The target was 50S ribosomal protein L33 from Nitrosopumilales.

Target sequence: MIIGNVDKDEKRKKFTLEIICSNCKAKVPGRMQTSEKYYGTTSFIKEVAYFKRNYLCGRCRDKKRIAKKRSPTKTTLDK

Starting antibody Fv, numbered sequentially along each chain: VH: DVQLQESGPSLVKPSQTLSLTCSVTGDSITSDFWSWIRKFPGNRLEYMGYVSEEGSTYYNPSLKSRISITRDTSKNQYYLDLNSVTTEDTATYYCANDFNDYWGQGTLVTVSA VL: DIVLTQSPATLSVTPGNSVSLSCRASQSVFPLFHWYQQKSHESPRLLIKFAKTLDSGIPSRFSGSGSGTDFTLSINSVETEDFGMYFCQQLYNPPDTFGGGTKLEIK

Here is the predicted structure of the unmutated complex.
């Protein structure tokens, strides 16, 4: 999985995260990559934080996609 | 320039529901995660939960059966409901944005018979 | 839950001297880690975000260092307005957790 944009010829930094599905709490191996120049910057650390908070495992992404299809005429109003 | 302000009762009786409002100005509540954090007597801080940009919630497992966080995007407000309170829920309650850059001033809620 | 252990519990210092406050995590927290100041009857004030980044408007005498499990808040030449409580927070794994605090007081 890649954090940020990495150009074709850009050096990559590999790193590991503990990733937890935001819905089912299942732990997922986080084999991550980013550009070497982006790694450790404040923007990078913030992006990692957002990635971890929003992560859905494949099963939970599938459940969300299927639920949308079964309610296509329902408008979810955020009141 | 984001500002957050808690409002609600300062005194709640045991077994009742504690209900608080956070009013947000300077940003839309749909553009960030919004959280509730409380501080007990004796300086212990507890992260209670959040509502996401899309309206999804996370609750601390220690509170999972009692807590509800909701929002009203038309009023730019989000809410805490904590059910079945006891005196151990006496604390100062704070609203805060994601990663806690901005905090409200806090509101002391006392749970007493 | 990730436990944060702050030490010392109380630090007595004469204004003008420098101090360091320690926070140790029970596991690595990938610089997803903040420092706060809280004075009596006030809300927490973010000082250092992501272990090392000074928040906007915070005086340059404050700095953060460390990574992994060991984090340090340093105050160079303590001023009278710096006395109060200091808390660390990890944001790596939910639930977010806070340290028990360090009280910085006048010697």
């Amino acid at each position: 999985m890649i954090i940020g944009n990495v150009d074709k010829d850009e050096k990559r930094k590999k790193f590991t995260l503990e990733i937890i599905c935001s819905n089912c709490k299942a732990k997922v191996p986080g084999r991550m990559q980013t550009s070497e120049k982006y790694y450790g910057t404040t923007s990078f650390i913030k992006e990692v934080a957002y990635f971890k908070r929003n992560y859905l495992c494949g099963r939970c992404r599938d459940k969300k996609r299927i639920a949308k299809k079964r309610s296509p005429t329902k408008t979810t109003l955020d009141k | 320039d984001v500002q957050l302000q808690e409002s609600g009762p300062s005194l709640v009786k045991p077994s009742q529901t504690l209900s608080l409002t956070c009013s947000v100005t300077g940003d839309s509540i749909t553009s960030d995660f919004w959280s509730w954090i409380r501080k007990f007597p004796g300086n212990r801080l507890e992260y209670m939960g959040y509502v996401s940009e899309e309206g999804s919630t996370y609750y601390n497992p220690s509170l999972k059966s009692r807590i509800s966080i909701t929002r009203d995007t038309s009023k730019n407000q989000y809410y805490l409901d904590l059910n079945s309170v006891t005196t151990e829920d006496t604390a100062t309650y704070y609203c805060a944005n994601d990663f806690n850059d901005y905090w409200g001033q806090g509101t002391l809620v006392t749970v007493s018979a | 839950d990730i436990v944060l252990t702050q030490s010392p519990a109380t630090l007595s210092v004469t204004p003008g001297n420098s101090v360091s406050l320690s926070c140790r995590a029970s596991q690595s927290v990938f610089p997803l880690f903040h420092w706060y100041q809280q004075k009596s009857h006030e809300s927490p004030r973010l000082l250092i975000k992501f272990a090392k980044t000074l928040d906007s408007g915070i005086p340059s005498r404050f700095s953060g260092s460390g990574s992994g499990t060991d984090f340090t808040l340093s105050i160079n030449s303590v001023e009278t307005e710096d006395f109060g409580m200091y808390f660390c927070q990890q944001l790596y794994n939910p639930p977010d957790t806070f340290g028990g605090g360090t009280k910085l007081e006048i010697k």

All structures and outcomes here were predicted rather than measured, and real binding may differ.

The first candidate made the light-chain swap Y92Q. The tyrosine had rested against target E18 and K52 and hydrogen-bonded to the E18 backbone. Relative to the starting template, Y92Q was predicted to strongly disfavor complex formation. No reliable binding mode emerged, perhaps because glutamine lacked the ring's reach and surface.

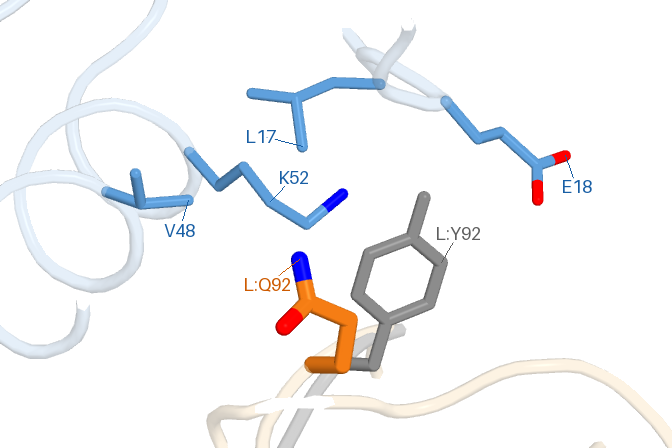
Light-chain Y92Q is overlaid on the template's pose, with the old side chain gray, the new one orange, and target L17, E18, V48 and K52 blue. Dashes in these pictures mark polar contacts in a single prediction; the text counts only contacts that most of the models share.

The next candidate combined heavy-chain Y58I and F99T with light-chain N93D. Y58 had grazed target K25, F99 had covered helical target residues K46, A49, Y50 and R53, and N93 had hydrogen-bonded to target E18 and K52. Predicted affinity trailed the template's by far, and placement was uncertain. Lost aromatic surface or a negative charge near target E18 could have been responsible.

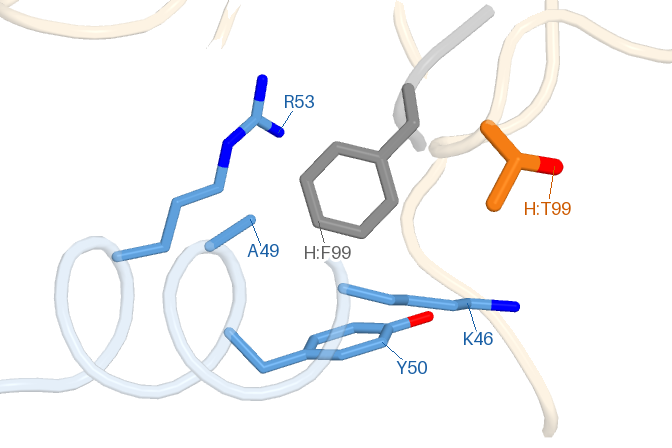
Heavy-chain F99T is overlaid on the template's pose beside target K46, A49, Y50 and R53.

Heavy-chain F33V, E54D and F99I came together. F33, in CDR-H1, had leaned on target R53, as had F99 in CDR-H3, while E54 had no stable partner. This candidate was modelled to engage far less strongly than the template. It found no dependable pose, possibly because branched aliphatic groups replaced flat rings poorly.

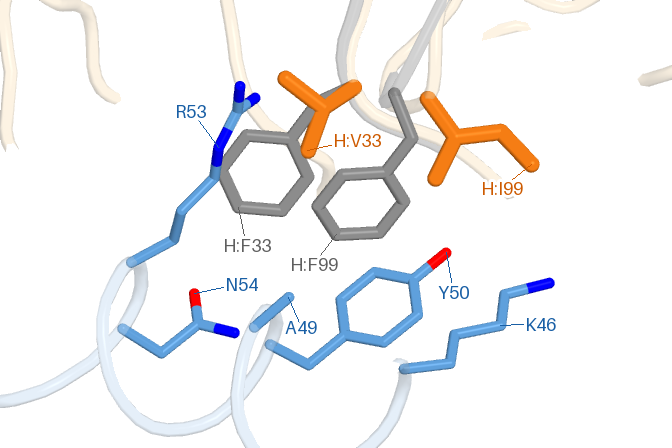
Heavy-chain F99I and F33V are superimposed on the template's pose near target K46, A49, Y50, R53 and N54.

Heavy-chain F33I, with light-chain Y92N and N93D, altered the ring on target R53 and the CDR-L3 pair holding target E18 and K52. Predicted engagement faded relative to the template. Without a trustworthy structure, the loss could not be traced to any one contact.

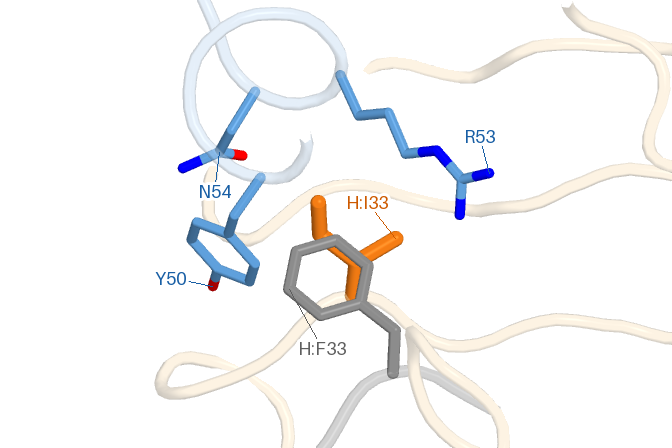
Heavy-chain F33I is shown with target Y50, R53 and N54.

Heavy-chain F33Y added a hydroxyl to the ring lying on target R53. Relative to the template, it was predicted to favor complex formation. Tyrosine kept that contact and also reached target Y50, although heavy-chain R71 lost its salt bridge to target D78. Broader coverage of the helix probably outweighed that loss, and this candidate became the template.

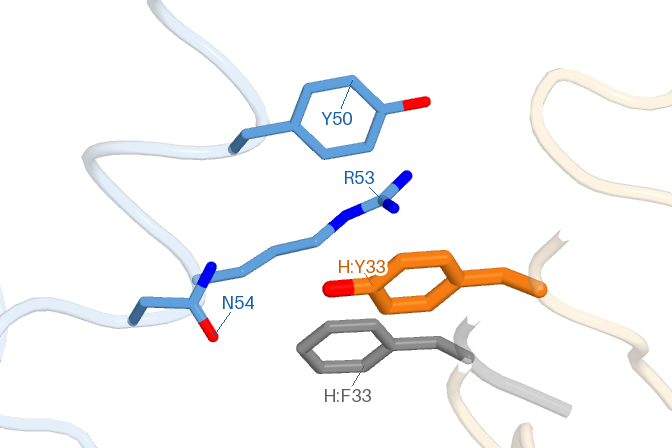
Heavy-chain F33Y appears beside target Y50, R53 and N54.

Light-chain F30L changed a CDR-L1 ring nestled among target F15, L17, F44 and V48. Its computed affinity fell far below the template's, with no convincing pose. Since leucine is also nonpolar, this hydrophobic patch apparently needed phenylalanine's size or shape.

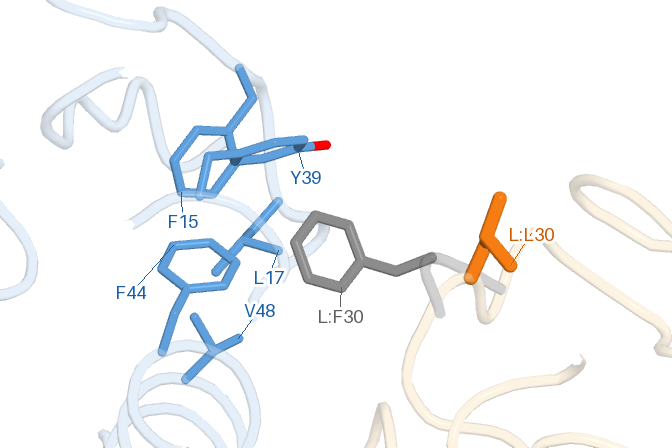
Light-chain F30L is shown among target F15, L17, Y39, F44 and V48.

Heavy-chain F99V replaced the ring against target K46, A49 and Y50, while light-chain Y92F removed the hydroxyl near target E18. The pair was expected to engage much less strongly than the template. Its geometry was unresolved, but lost helix coverage or a lost hydrogen bond to the E18 backbone was a plausible cause.

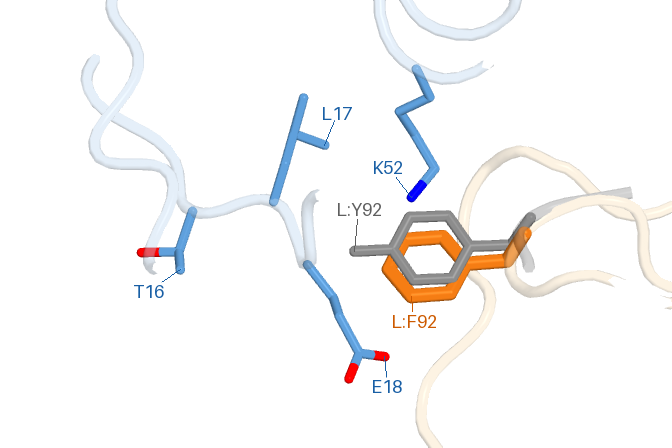
Light-chain Y92F is overlaid on the template's pose with target T16, L17, E18 and K52.

Another candidate joined heavy-chain S31N and E53D, at sites without lasting contacts, to light-chain F50W in CDR-L2, where phenylalanine had touched target T42, I45 and K46. Modelled engagement faded sharply. W50 met target I45, K46 and A49, but the binder shifted. Despite gains elsewhere, light-chain F30 left target F15, L17 and F44, which was probably costly.

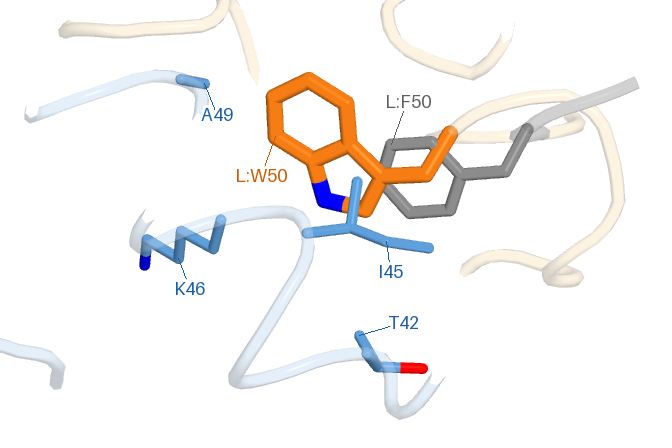
Light-chain F50W appears with target T42, I45, K46 and A49.

Heavy-chain Y50F, at a residue that had only brushed target R53, accompanied light-chain F50I, at the ring over target T42, I45 and K46. Relative to the template, these swaps were predicted to heavily disfavor complex formation. No clear arrangement emerged. Isoleucine may have covered the helix poorly, though its effect was not isolated.

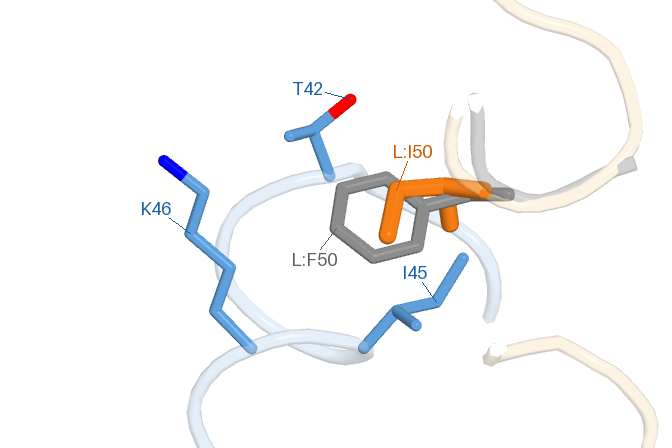
Light-chain F50I is superimposed on the template's pose near target T42, I45 and K46.

Light-chain F50W was then tried alone, enlarging that same ring beside target T42, I45 and K46. Predicted affinity trailed the template's by a wide margin. Tryptophan touched target I45 and A49, the pose moved, and light-chain F30 again lost target F15, L17 and F44. In this background, the larger ring seemed to lever F30 off its patch.

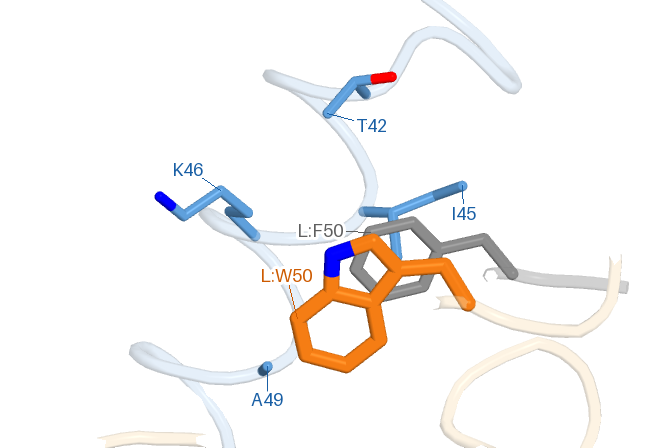
Light-chain F50W is drawn beside target T42, I45, K46 and A49.

The following candidate combined heavy-chain E53D with light-chain P31L and F50W. E53 had no regular partner, while P31 had shared target I45 with F50. This variant was predicted to engage more strongly than the template, and replaced it. L31 touched target I45, W50 covered target I45, K46 and A49, and D53 stayed unengaged. Light-chain F30 kept its patch and added target Y39, light-chain L32 traded target I45 for K52, and heavy-chain Y33 traded target Y50 for a hydrogen bond to N54. Replacing the rigid proline may have let the interface accommodate tryptophan, although P31L was never tested alone.

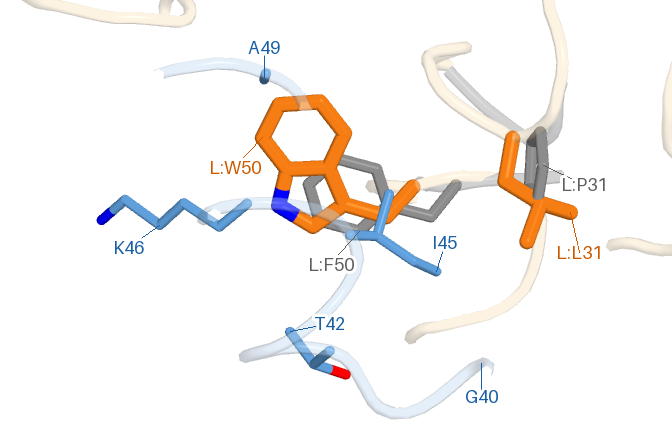
Light-chain F50W and P31L are shown with target G40, T42, I45, K46 and A49.

Heavy-chain E54S removed a CDR-H2 charge that had no consistent target contact. Predicted engagement remained about steady, and the template was kept. Serine also found no partner, which probably explained the tolerance, though heavy-chain Y33 regained target Y50.

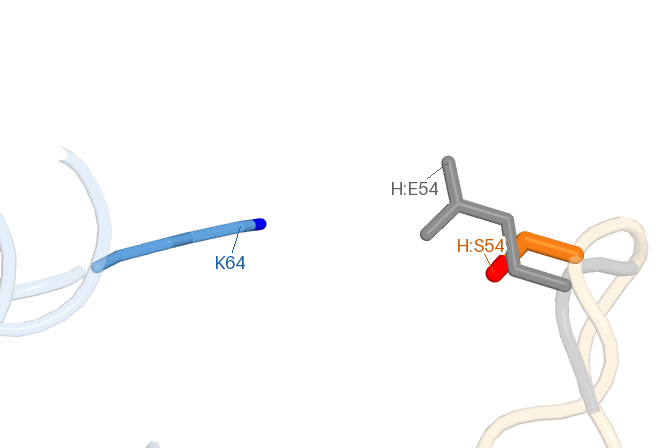
Heavy-chain E54S is drawn with target K64.

Light-chain T53I replaced a residue hydrogen-bonded to target T42. The swap was predicted to leave complex formation essentially unaffected, so the template stood. Isoleucine rested against T42 instead, suggesting that nonpolar contact could substitute for this bond.

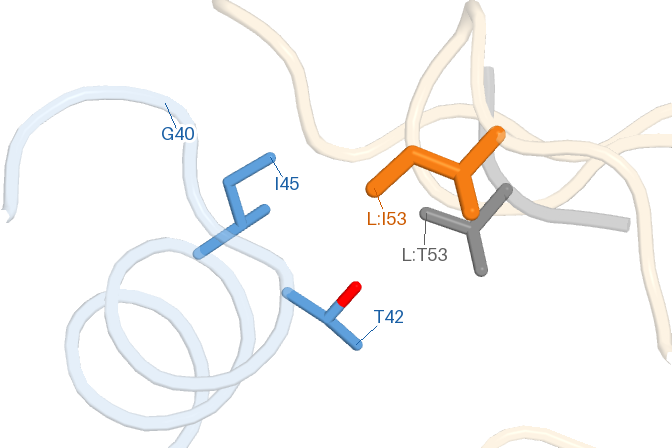
Light-chain T53I appears near target G40, T42 and I45.

Light-chain L32V and Y92R changed the leucine against target A49 and K52 and the tyrosine against target E18 and K52. Expected affinity lay far below the template's, and no credible pose formed. Valine may have been too short, or arginine may have been repelled by target K52.

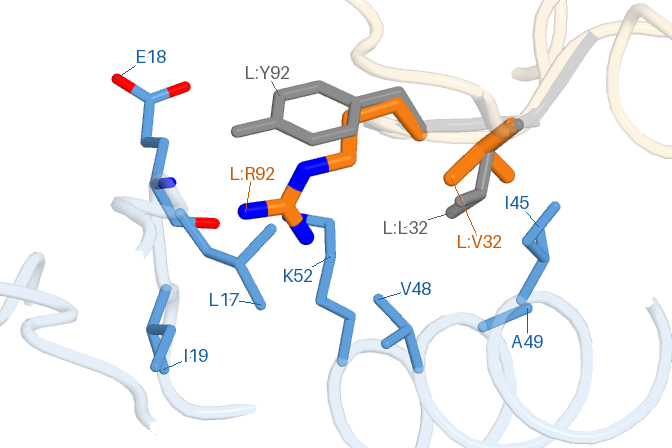
Light-chain Y92R and L32V are overlaid on the template's pose near target E18, V48, A49 and K52.

Light-chain L32P and Y92K revisited those partners of target E18, A49 and K52. The variant was modelled to engage far more weakly than the template and could not be placed reliably. Proline might have distorted CDR-L1, while lysine gave up the ring and added a positive charge near target K52.

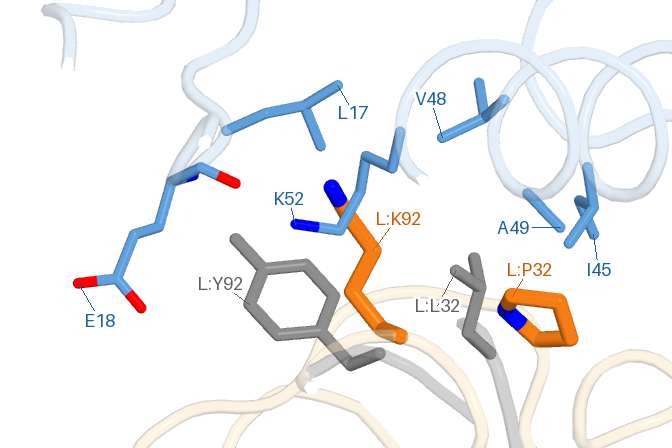
Light-chain Y92K and L32P are superimposed on the template's pose beside target E18, V48, A49 and K52.

Heavy-chain D101G, at a CDR-H3 site without stable target contact, was paired with light-chain L31M, where leucine had touched target I45. Predicted engagement intensified, and both swaps entered the template. Methionine reached target Y39 and G40 as well as I45, while glycine stayed unengaged. On the heavy chain, D32 gained a hydrogen bond to target Y50 and Y33 regained contact with it, whereas D98 lost its bonds to target Y50 and R53, and F99 left target K46. Methionine's reach or a more flexible CDR-H3 could have helped, but the two were not separated.

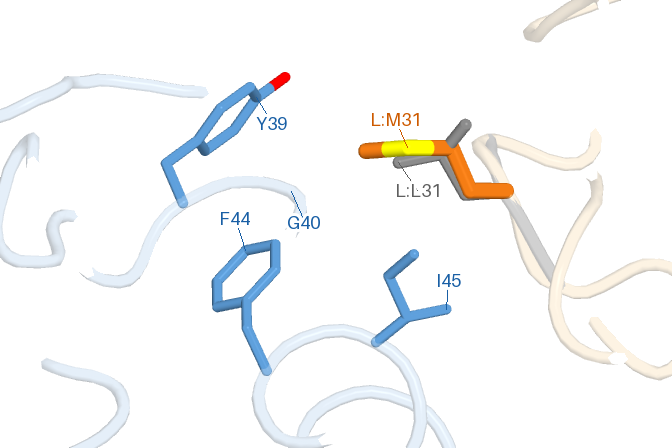
Light-chain L31M is shown with target Y39, G40, F44 and I45.

That candidate was the best overall, with predicted binding far better than the start's. It carried heavy-chain F33Y, E53D and D101G, and light-chain P31M and F50W.

Final sequence: VH: DVQLQESGPSLVKPSQTLSLTCSVTGDSITSDYWSWIRKFPGNRLEYMGYVSDEGSTYYNPSLKSRISITRDTSKNQYYLDLNSVTTEDTATYYCANDFNGYWGQGTLVTVSA VL: DIVLTQSPATLSVTPGNSVSLSCRASQSVFMLFHWYQQKSHESPRLLIKWAKTLDSGIPSRFSGSGSGTDFTLSINSVETEDFGMYFCQQLYNPPDTFGGGTKLEIK

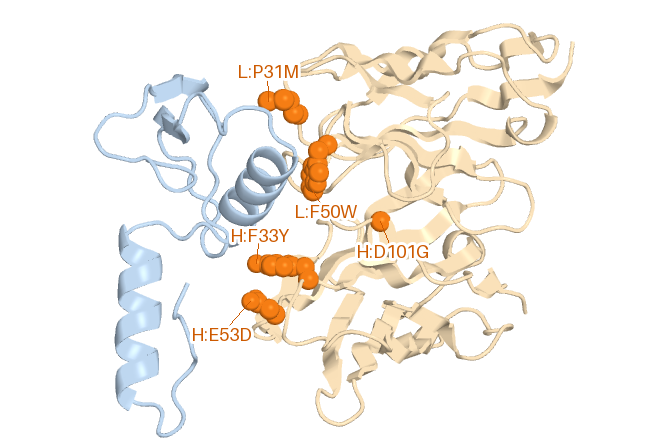
The final complex shows the target in pale blue, the binder in pale orange, and side chains differing from the start as orange spheres.

Overall, the predictions favored aromatic side chains along the target's helix and neighboring residues: light-chain F30 on target F15, L17, F44 and V48, light-chain Y92 against target E18 and K52, and heavy-chain Y33 across target Y50, R53 and N54. They also supported keeping aromatic heavy-chain F99, nonpolar light-chain L32 and neutral, hydrogen-bonding light-chain N93, although these were only changed in combinations. Around target I45, light-chain W50 was favored only in designs with leucine or methionine at light-chain position 31. Heavy-chain position 54 tolerated serine, and light-chain position 53 tolerated isoleucine. The predictions argued against replacing the central rings with smaller or charged side chains, and against added bulk that pulled light-chain F30 from its hydrophobic patch.